Researcher: An aspartate sits on a helix beside a stretch of hydrophobic surface in our target, a stress-response A/B barrel domain-containing protein. The binder is a nanobody.

The target sequence is: MVCQVSLFTLKPDVTPERLEEMMWTTRTTLLRIREILHLNVGKRIRAEDPWHWFVSLEVESLDKLAIAQDDPHYFKYVRDVIESSVDQSQVLTFEMEPRKDVKYS

The starting nanobody is: QLQLVESGGGLVQAGGSMRLSCAASGSIFLFAMGWHRQAPGKQRELVAAIQDGNTRYDDSVKGRFTISRDNTKNTVYLQMNSLKVEDTAVYYCARLVDLYTGEASYWGQGTQVTVSS

Folding the sequences together gives this model.
């Protein structure tokens, strides 16, 4: 399992209302991509945190990540949400354990 | 379908400089981008990579090569200084799956760089 976390800052002209629209558009666009198994979108709690909002996505493997990034919906998301409104990004990729956790005793 | 087109290659004397460009047909904003090279009889190897504000270089080119990009032009650059004969290779622009593995999901057609003594 692979998780890609993208941390973002916003361009100066982005309003809170626009951010909510961006988060909604991100969810509705990326959830159409078959290879994306799980998707989270969130915004900072503290106004002083340097990263304003984030997107995380989970795919089965690096090969599946490449397929997801080639999906037309991924390109639409980048063009309509990221290019228009994001100032800086940091993209991090992690290997993660399977979601089926064993209970600890 | 992302297309990558390299330009700027050619013949240069050892000690010289050269800048390669890679034009992408689509946005490169969130993607890891990089340059590989393939010398005659050798396997293709990662030379430099960039994602966001982060860069990575092969040890053989550190201090001599600089990767950069212009997101508004969807273009990646490789500035090559203090060129050596062993830098002679076909240089390929690539979109990488991520910055650290160097695994490419797309390749350009390549541009020849020849360094003469």
């Amino acid at each position: 399992m692979v998780c890609q976390v993208s941390l973002f800052t916003l361009k100066p002209d982005v309003t809170p209302e626009r951010l909510e629209e961006m988060m909604w558009t991100t969810r509705t666009t990326l959830l159409r991509i078959r290879e994306i198994l799980h998707l989270n979108v969130g915004k900072r709690i503290r106004a002083e945190d340097p990263w304003h909002w984030f997107v995380s996505l989970e795919v089965e493997s690096l090969d599946k990540l490449a397929i997801a990034q080639d999906d037309p919906h991924y390109f639409k998301y980048v063009r309509d949400v990221i290019e228009s409104s994001v100032d800086q990004s940091q993209v991090l990729t992690f290997e993660m354990e399977p979601r089926k956790d064993v209970k600890y005793s | 379908q992302l297309q990558l087109v390299e330009s700027g290659g050619g013949l240069v004397q050892a000690g010289g400089s050269m800048r390669l460009s890679c034009a992408a047909s689509g946005s490169i904003f969130l993607f890891a981008m990089g340059w590989h090279r393939q010398a005659p009889g050798k396997q293709r190897e990662l030379v430099a990579a960039i994602q966001d504000g982060n860069t990575r270089y092969d040890d053989s080119v550190k201090g001599r090569f600089t990767i950069s990009r212009d997101n508004t032009k969807n273009t990646v650059y490789l500035q090559m200084n203090s060129l050596k004969v062993e830098d002679t290779a076909v240089y390929y622009c690539a979109r990488l799956v991520d910055l650290y593995t160097g695994e490419a999901s797309y390749w350009g057609q390549g541009t020849q760089v020849t360094v003469s003594s």

How do they meet?

Modeller: All structures and binding changes here are computed predictions, not measurements. Numbering is sequential along each chain, without an antibody scheme. That aspartate, target D70, meets binder R95 and Y106 in CDR3. The binder's CDR1 lays F29, L30 and F31 against largely hydrophobic surface, while CDR2 reaches the target strand at S89 to V91. Each step is compared with the best design so far, the parent sequence.

Researcher: Do the substitutions S27D and D52K make a better or a worse binder?

Modeller: A far worse one, by prediction. In the parent sequence, S27 hydrogen-bonds to target E83, and D52 to target S89 and the V91 backbone. The variant has no reliable placement. An aspartate near E83 may be repelled, but either substitution could be responsible.

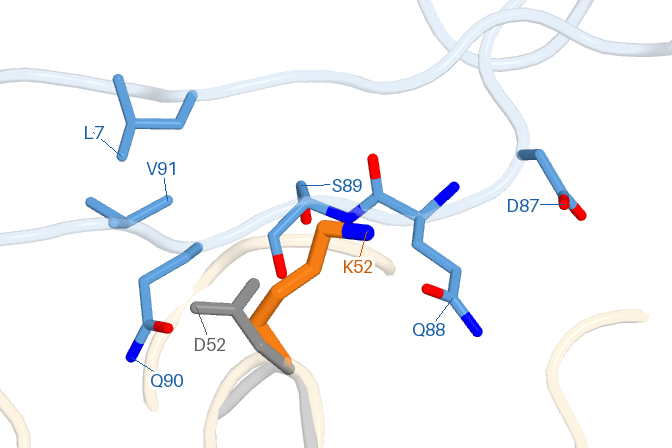
D52K overlaid on the earlier pose near target S89, Q90 and V91, with the old side chain gray, the new one orange and target residues blue. Dashes in these pictures mark polar contacts in a single prediction; the description keeps to bonds found in a majority of the models.

Researcher: Tell me whether F29V with Q51V leaves binding better or worse.

Modeller: Predicted binding is far worse. Binder F29 rests against target I82 and E83, and Q51 against target V91. The shorter valines may not reach these partners, though no dependable pose emerges to show it.

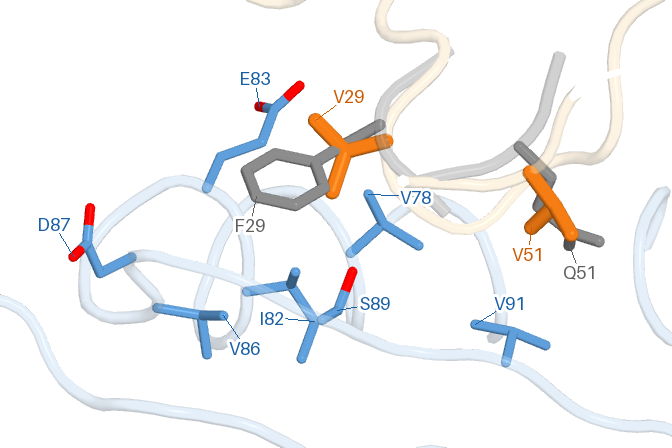
F29V and Q51V near target I82, E83 and V91.

Researcher: Pick the word for binding with V97L and D98F in CDR3: stronger or weaker?

Modeller: Much weaker, as modelled. Binder V97 sits against target L62 and L65, while D98 grazes target L62 and T93. The variant's position is unresolved, so crowding by the larger side chains is only a guess.

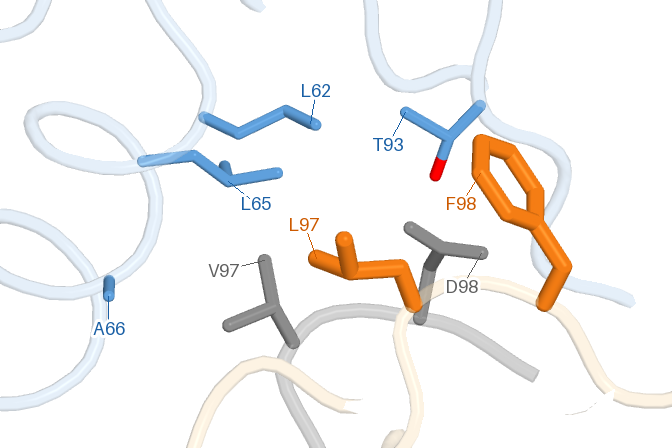
V97L and D98F near target L62, L65 and T93.

Researcher: Does the nanobody bind better with F29D and D98M?

Modeller: No, it is predicted to bind worse, with no settled pose. Aspartate puts a charge where a ring covered target I82, plausibly a poor exchange. Its effect cannot be separated from the methionine's.

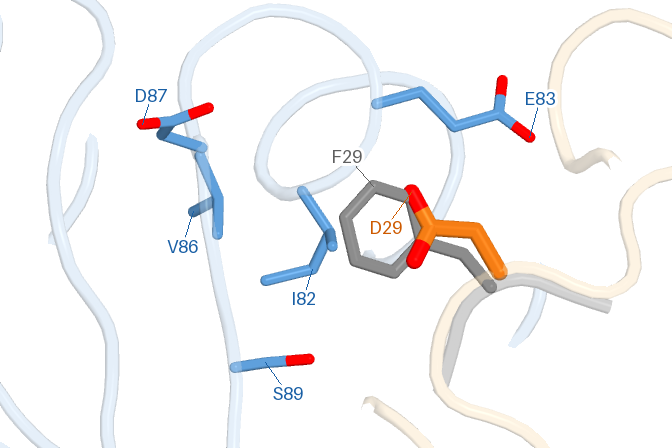
F29D near target I82 and E83.

Researcher: Label Q51V with V97M as gain, loss or neutral.

Modeller: A large predicted loss. The original side chains lie against target V91 and the L62 and L65 pair, respectively, and their replacements yield no trustworthy complex. Q51V has only appeared with another substitution, so its own cost is unknown.

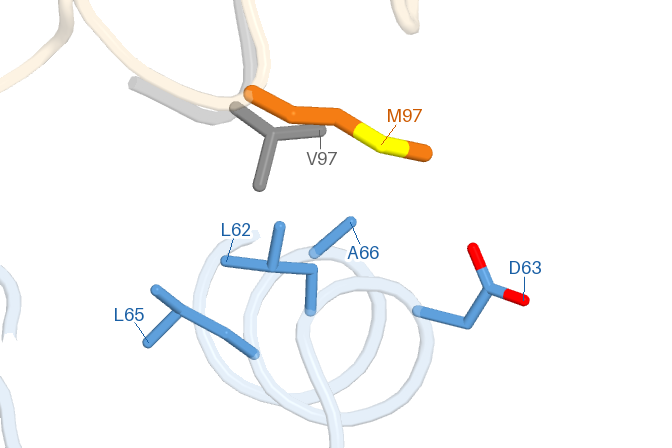
V97M near target L62, L65 and A66.

Researcher: Are L30F and D98E tolerated without loss of affinity?

Modeller: Yes, and predicted affinity even improves. Binder L30 touches target F8, Y77 and I82; F30 keeps F8 and I82, leaves Y77, and reaches V78, S89 and V91. The ring may better fill the space between helix and sheet. The longer E98 now rests on target T93. Elsewhere, the binder's V97 backbone gains a hydrogen bond to target Q69, and binder D52 loses its packing against target Q90. Both substitutions enter the parent sequence and share the credit.

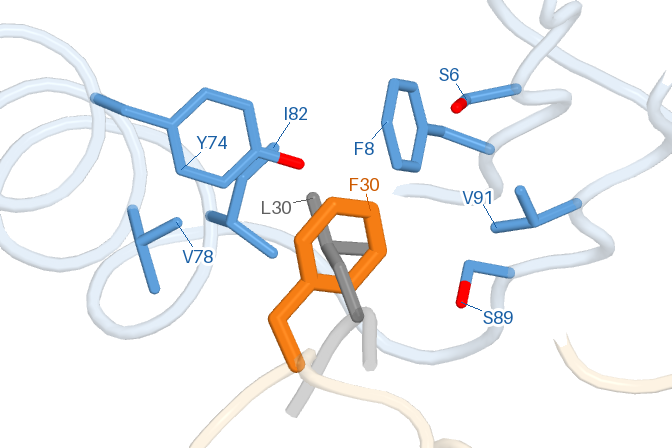
L30F among target F8, V78, I82 and V91.

Researcher: Would you assess S27M with E98K: a better or a worse binder?

Modeller: A far worse binder in the prediction, with no clear pose. In the parent sequence, S27 now only brushes target F75, while E98 lies against target T93. Reversing the charge at 98 or adding bulk at 27 could be the cause.

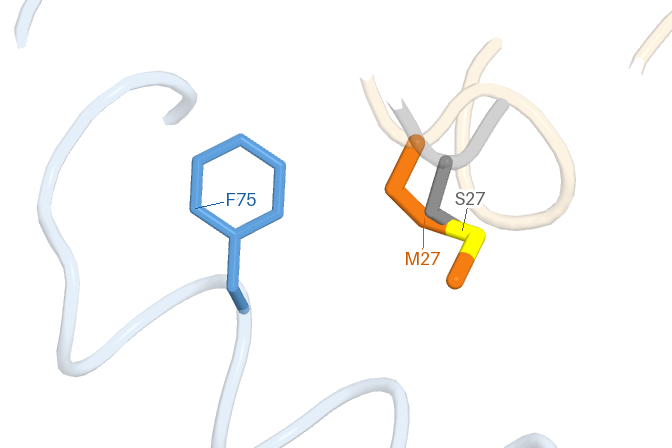
S27M overlaid on the earlier pose near target F75.

Researcher: Tell me whether V97L alone binds better or worse than the parent sequence.

Modeller: Far worse, as computed. Binder V97 fits against target L62, L65 and A66, with its backbone bonded to Q69. The leucine variant cannot be placed reliably. Since leucine is also hydrophobic but branches farther from the backbone, shape probably matters here.

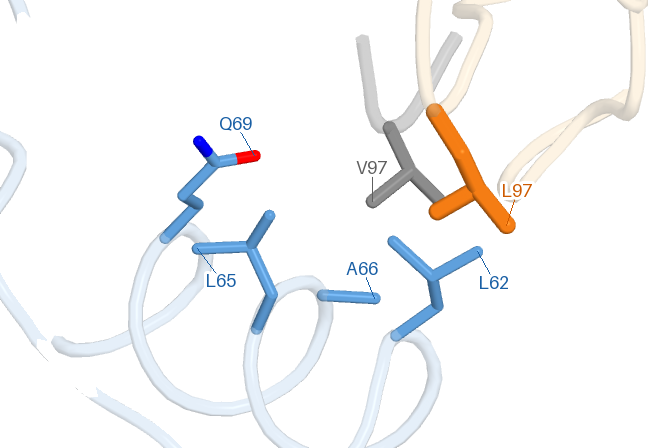
V97L near target L62, L65, A66 and Q69.

Researcher: Stronger or weaker with D52S in CDR2?

Modeller: Stronger, by prediction, so it joins the parent sequence. Serine touches and hydrogen-bonds to target S89 just as aspartate does, so the contacts don't explain the gain. Perhaps a neutral hydroxyl is easier to remove from water than a carboxylate.

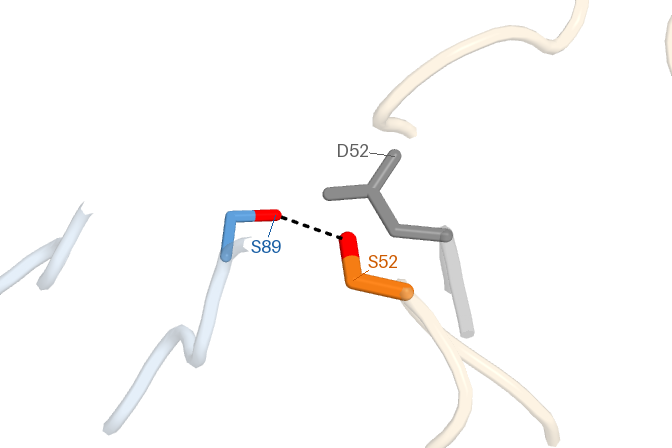
D52S beside target S89.

Researcher: Does it bind better with R95K and E103D?

Modeller: No, modelled binding is worse. Binder R95 forms a salt bridge with target D70, whereas K95 hydrogen-bonds to target Q69, and binder Y106 loses D70 too. Binder E103 lies near the like charge of target D63, while D103 has no steady partner. Some packing shifts elsewhere, but the likeliest cost is the lost hold on D70, which may need arginine's longer reach.

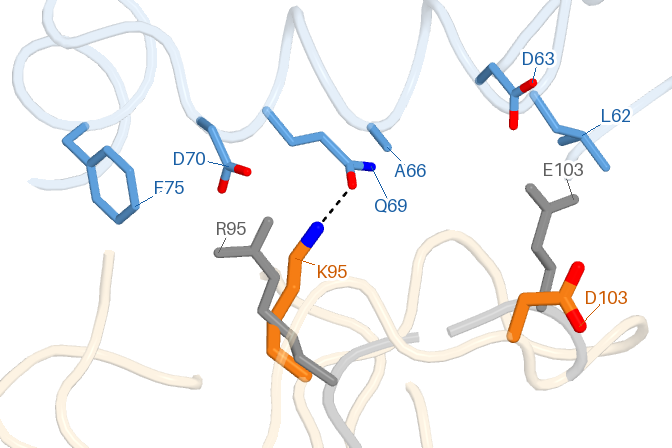
R95K and E103D near target D63, Q69 and D70.

Researcher: Is Y106K a gain, a loss or neutral?

Modeller: Neutral, as predicted. Tyrosine leans on target D70 and hydrogen-bonds to it, while lysine offers a salt bridge. The exchange appears about even, and the parent sequence keeps Y106.

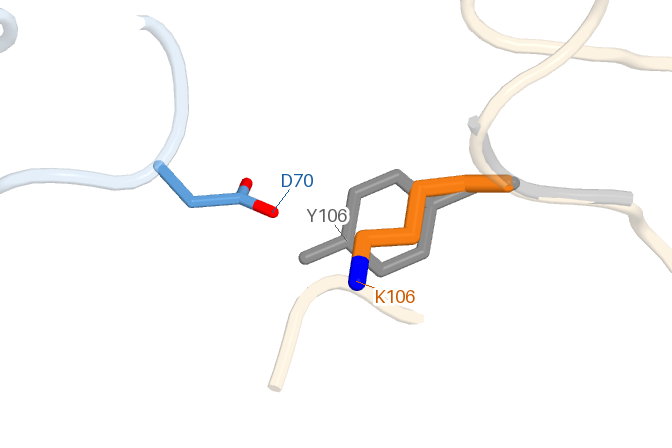
Y106K beside target D70.

Researcher: Are S105R and Y106R tolerated without loss of affinity?

Modeller: No, much of the predicted affinity is lost. Binder S105 only skims target A66; R105 presses against it and forms a salt bridge with target D70. R106, however, hardly reaches D70, giving up tyrosine's hydrogen bond and packing. Binder F30 also gains contacts, so the contacts alone don't explain so large a drop.

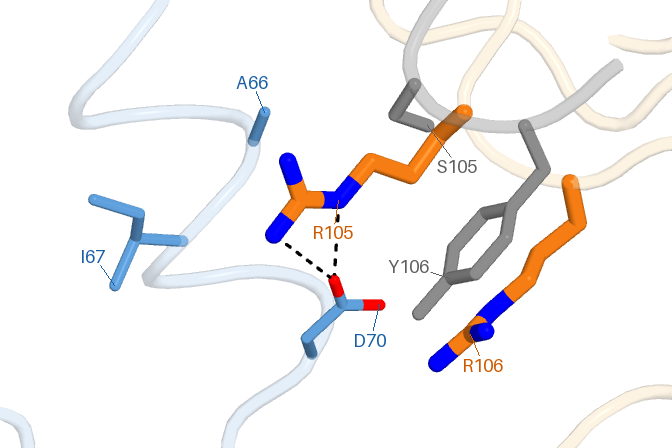
S105R and Y106R near target A66 and D70.

Researcher: Does R95N make a better or a worse binder?

Modeller: A far worse one is expected. The short, neutral asparagine finds no lasting contact, so the salt bridge to target D70 disappears, and binder Y106 again lets go. New contacts, including a backbone hydrogen bond from binder Q1 to D70, apparently cannot compensate. Arginine may also help position the tyrosine.

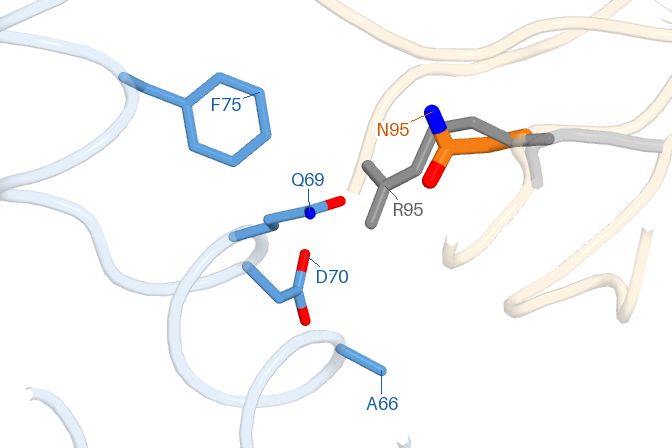
R95N near target Q69 and D70.

Researcher: Tell me whether S105E leaves binding better or worse.

Modeller: Far worse, the model predicts. Serine makes only glancing contact with target A66, and the glutamate variant has no convincing pose. Because arginine here can reach target D70, I suspect glutamate is repelled by it.

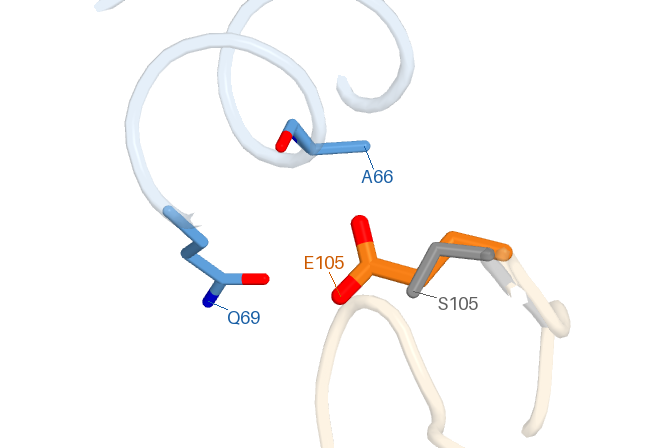
S105E overlaid on the earlier pose near target A66 and Q69.

Researcher: Pick the word for V97I with E103L: stronger or weaker?

Modeller: Stronger in the prediction, and both pass into the parent sequence. Binder I97 keeps valine's contacts with target L62, L65 and A66, and the backbone bond to Q69. Isoleucine shares valine's branching next to the backbone, which may be why it fits where leucine does not. Binder L103 just brushes target L62 and removes a negative charge near target D63. Either substitution could supply the gain.

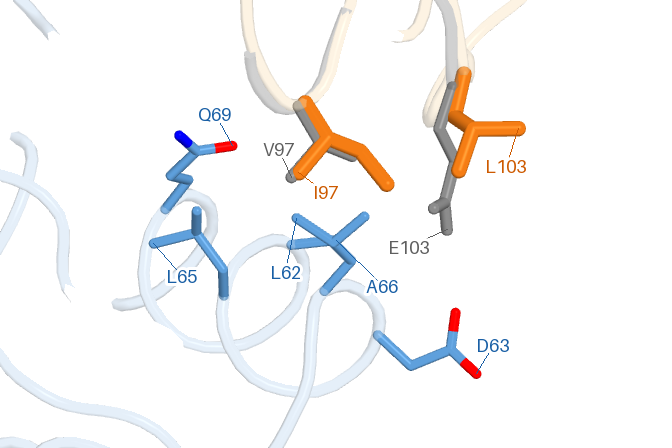
V97I and E103L near target L62, D63, L65 and A66.

Researcher: Does it bind better with N54L and R95F?

Modeller: No, computed binding is far worse, and the pose is uncertain. Binder N54 lightly touches target S89 and Q90, while R95 pairs with target D70. Phenylalanine cannot form that salt bridge, which fits the earlier losses at 95, though N54L may contribute.

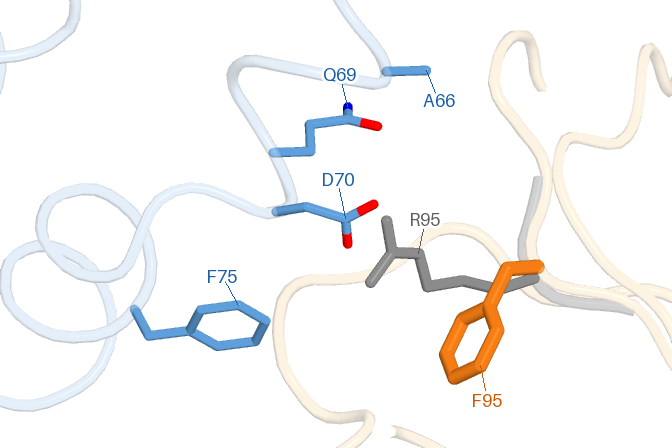
R95F overlaid on the earlier pose near target Q69, D70 and F75.

Researcher: Label F30L with E98D as gain, loss or neutral.

Modeller: A large predicted loss. Binder L30 keeps target F8 and I82 but trades V78 and V91 for Y77. Hydrogen bonds appear from binder S27 to target E83 and from binder N54 to target Q90, without rescuing it. Since D98 still rests on target T93, the missing ring is the likelier cause, though it is not isolated.

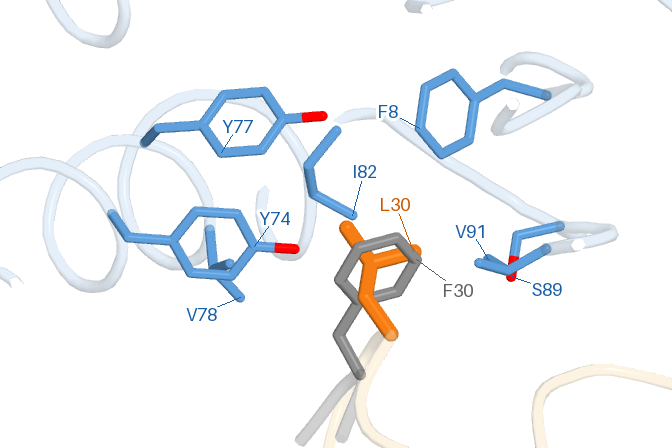
F30L among target F8, Y77, V78, I82 and V91.

Researcher: Which design comes out best overall?

Modeller: The one carrying L30F, D52S, V97I, D98E and E103L. It is predicted to bind far better than the start, with a confidently modelled interface.

Its sequence is: QLQLVESGGGLVQAGGSMRLSCAASGSIFFFAMGWHRQAPGKQRELVAAIQSGNTRYDDSVKGRFTISRDNTKNTVYLQMNSLKVEDTAVYYCARLIELYTGLASYWGQGTQVTVSS

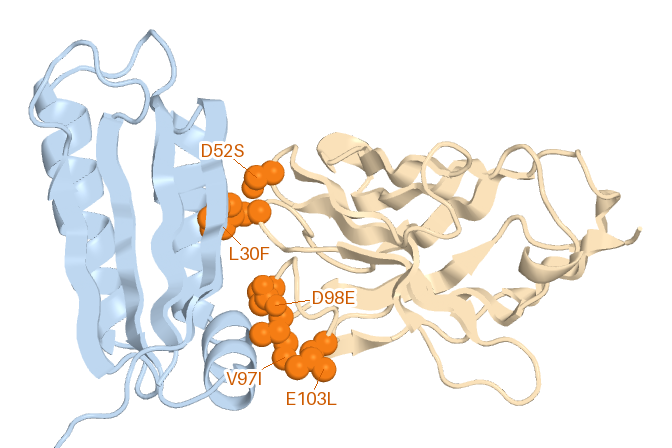
The final complex, with the target pale blue, the binder pale orange and side chains that differ from the start as orange spheres.

Researcher: What does this target want from a binder?

Modeller: The predictions favor an aromatic CDR1: F29 on target V78, I82 and E83, and F30 on target F8, V78, I82 and V91. Binder F31, never varied, covers target Q69, Y74 and F75. Along the strand, they favor a small neutral hydrogen-bonding residue at binder 52 facing target S89, with binder Q51 and E98 retained against target V91 and T93.

On the helix, they favor arginine at binder 95 for target D70, supported by tyrosine or lysine at 106. Binder 97 suits a beta-branched hydrophobic residue against target L62, L65 and A66, and the best design pairs isoleucine there with an uncharged 103.

They disfavor replacing binder R95, leucine at 97 and glutamate at 105. On the evidence of paired substitutions only, they also argue against removing the rings at 29 and 30, or placing arginines at both 105 and 106.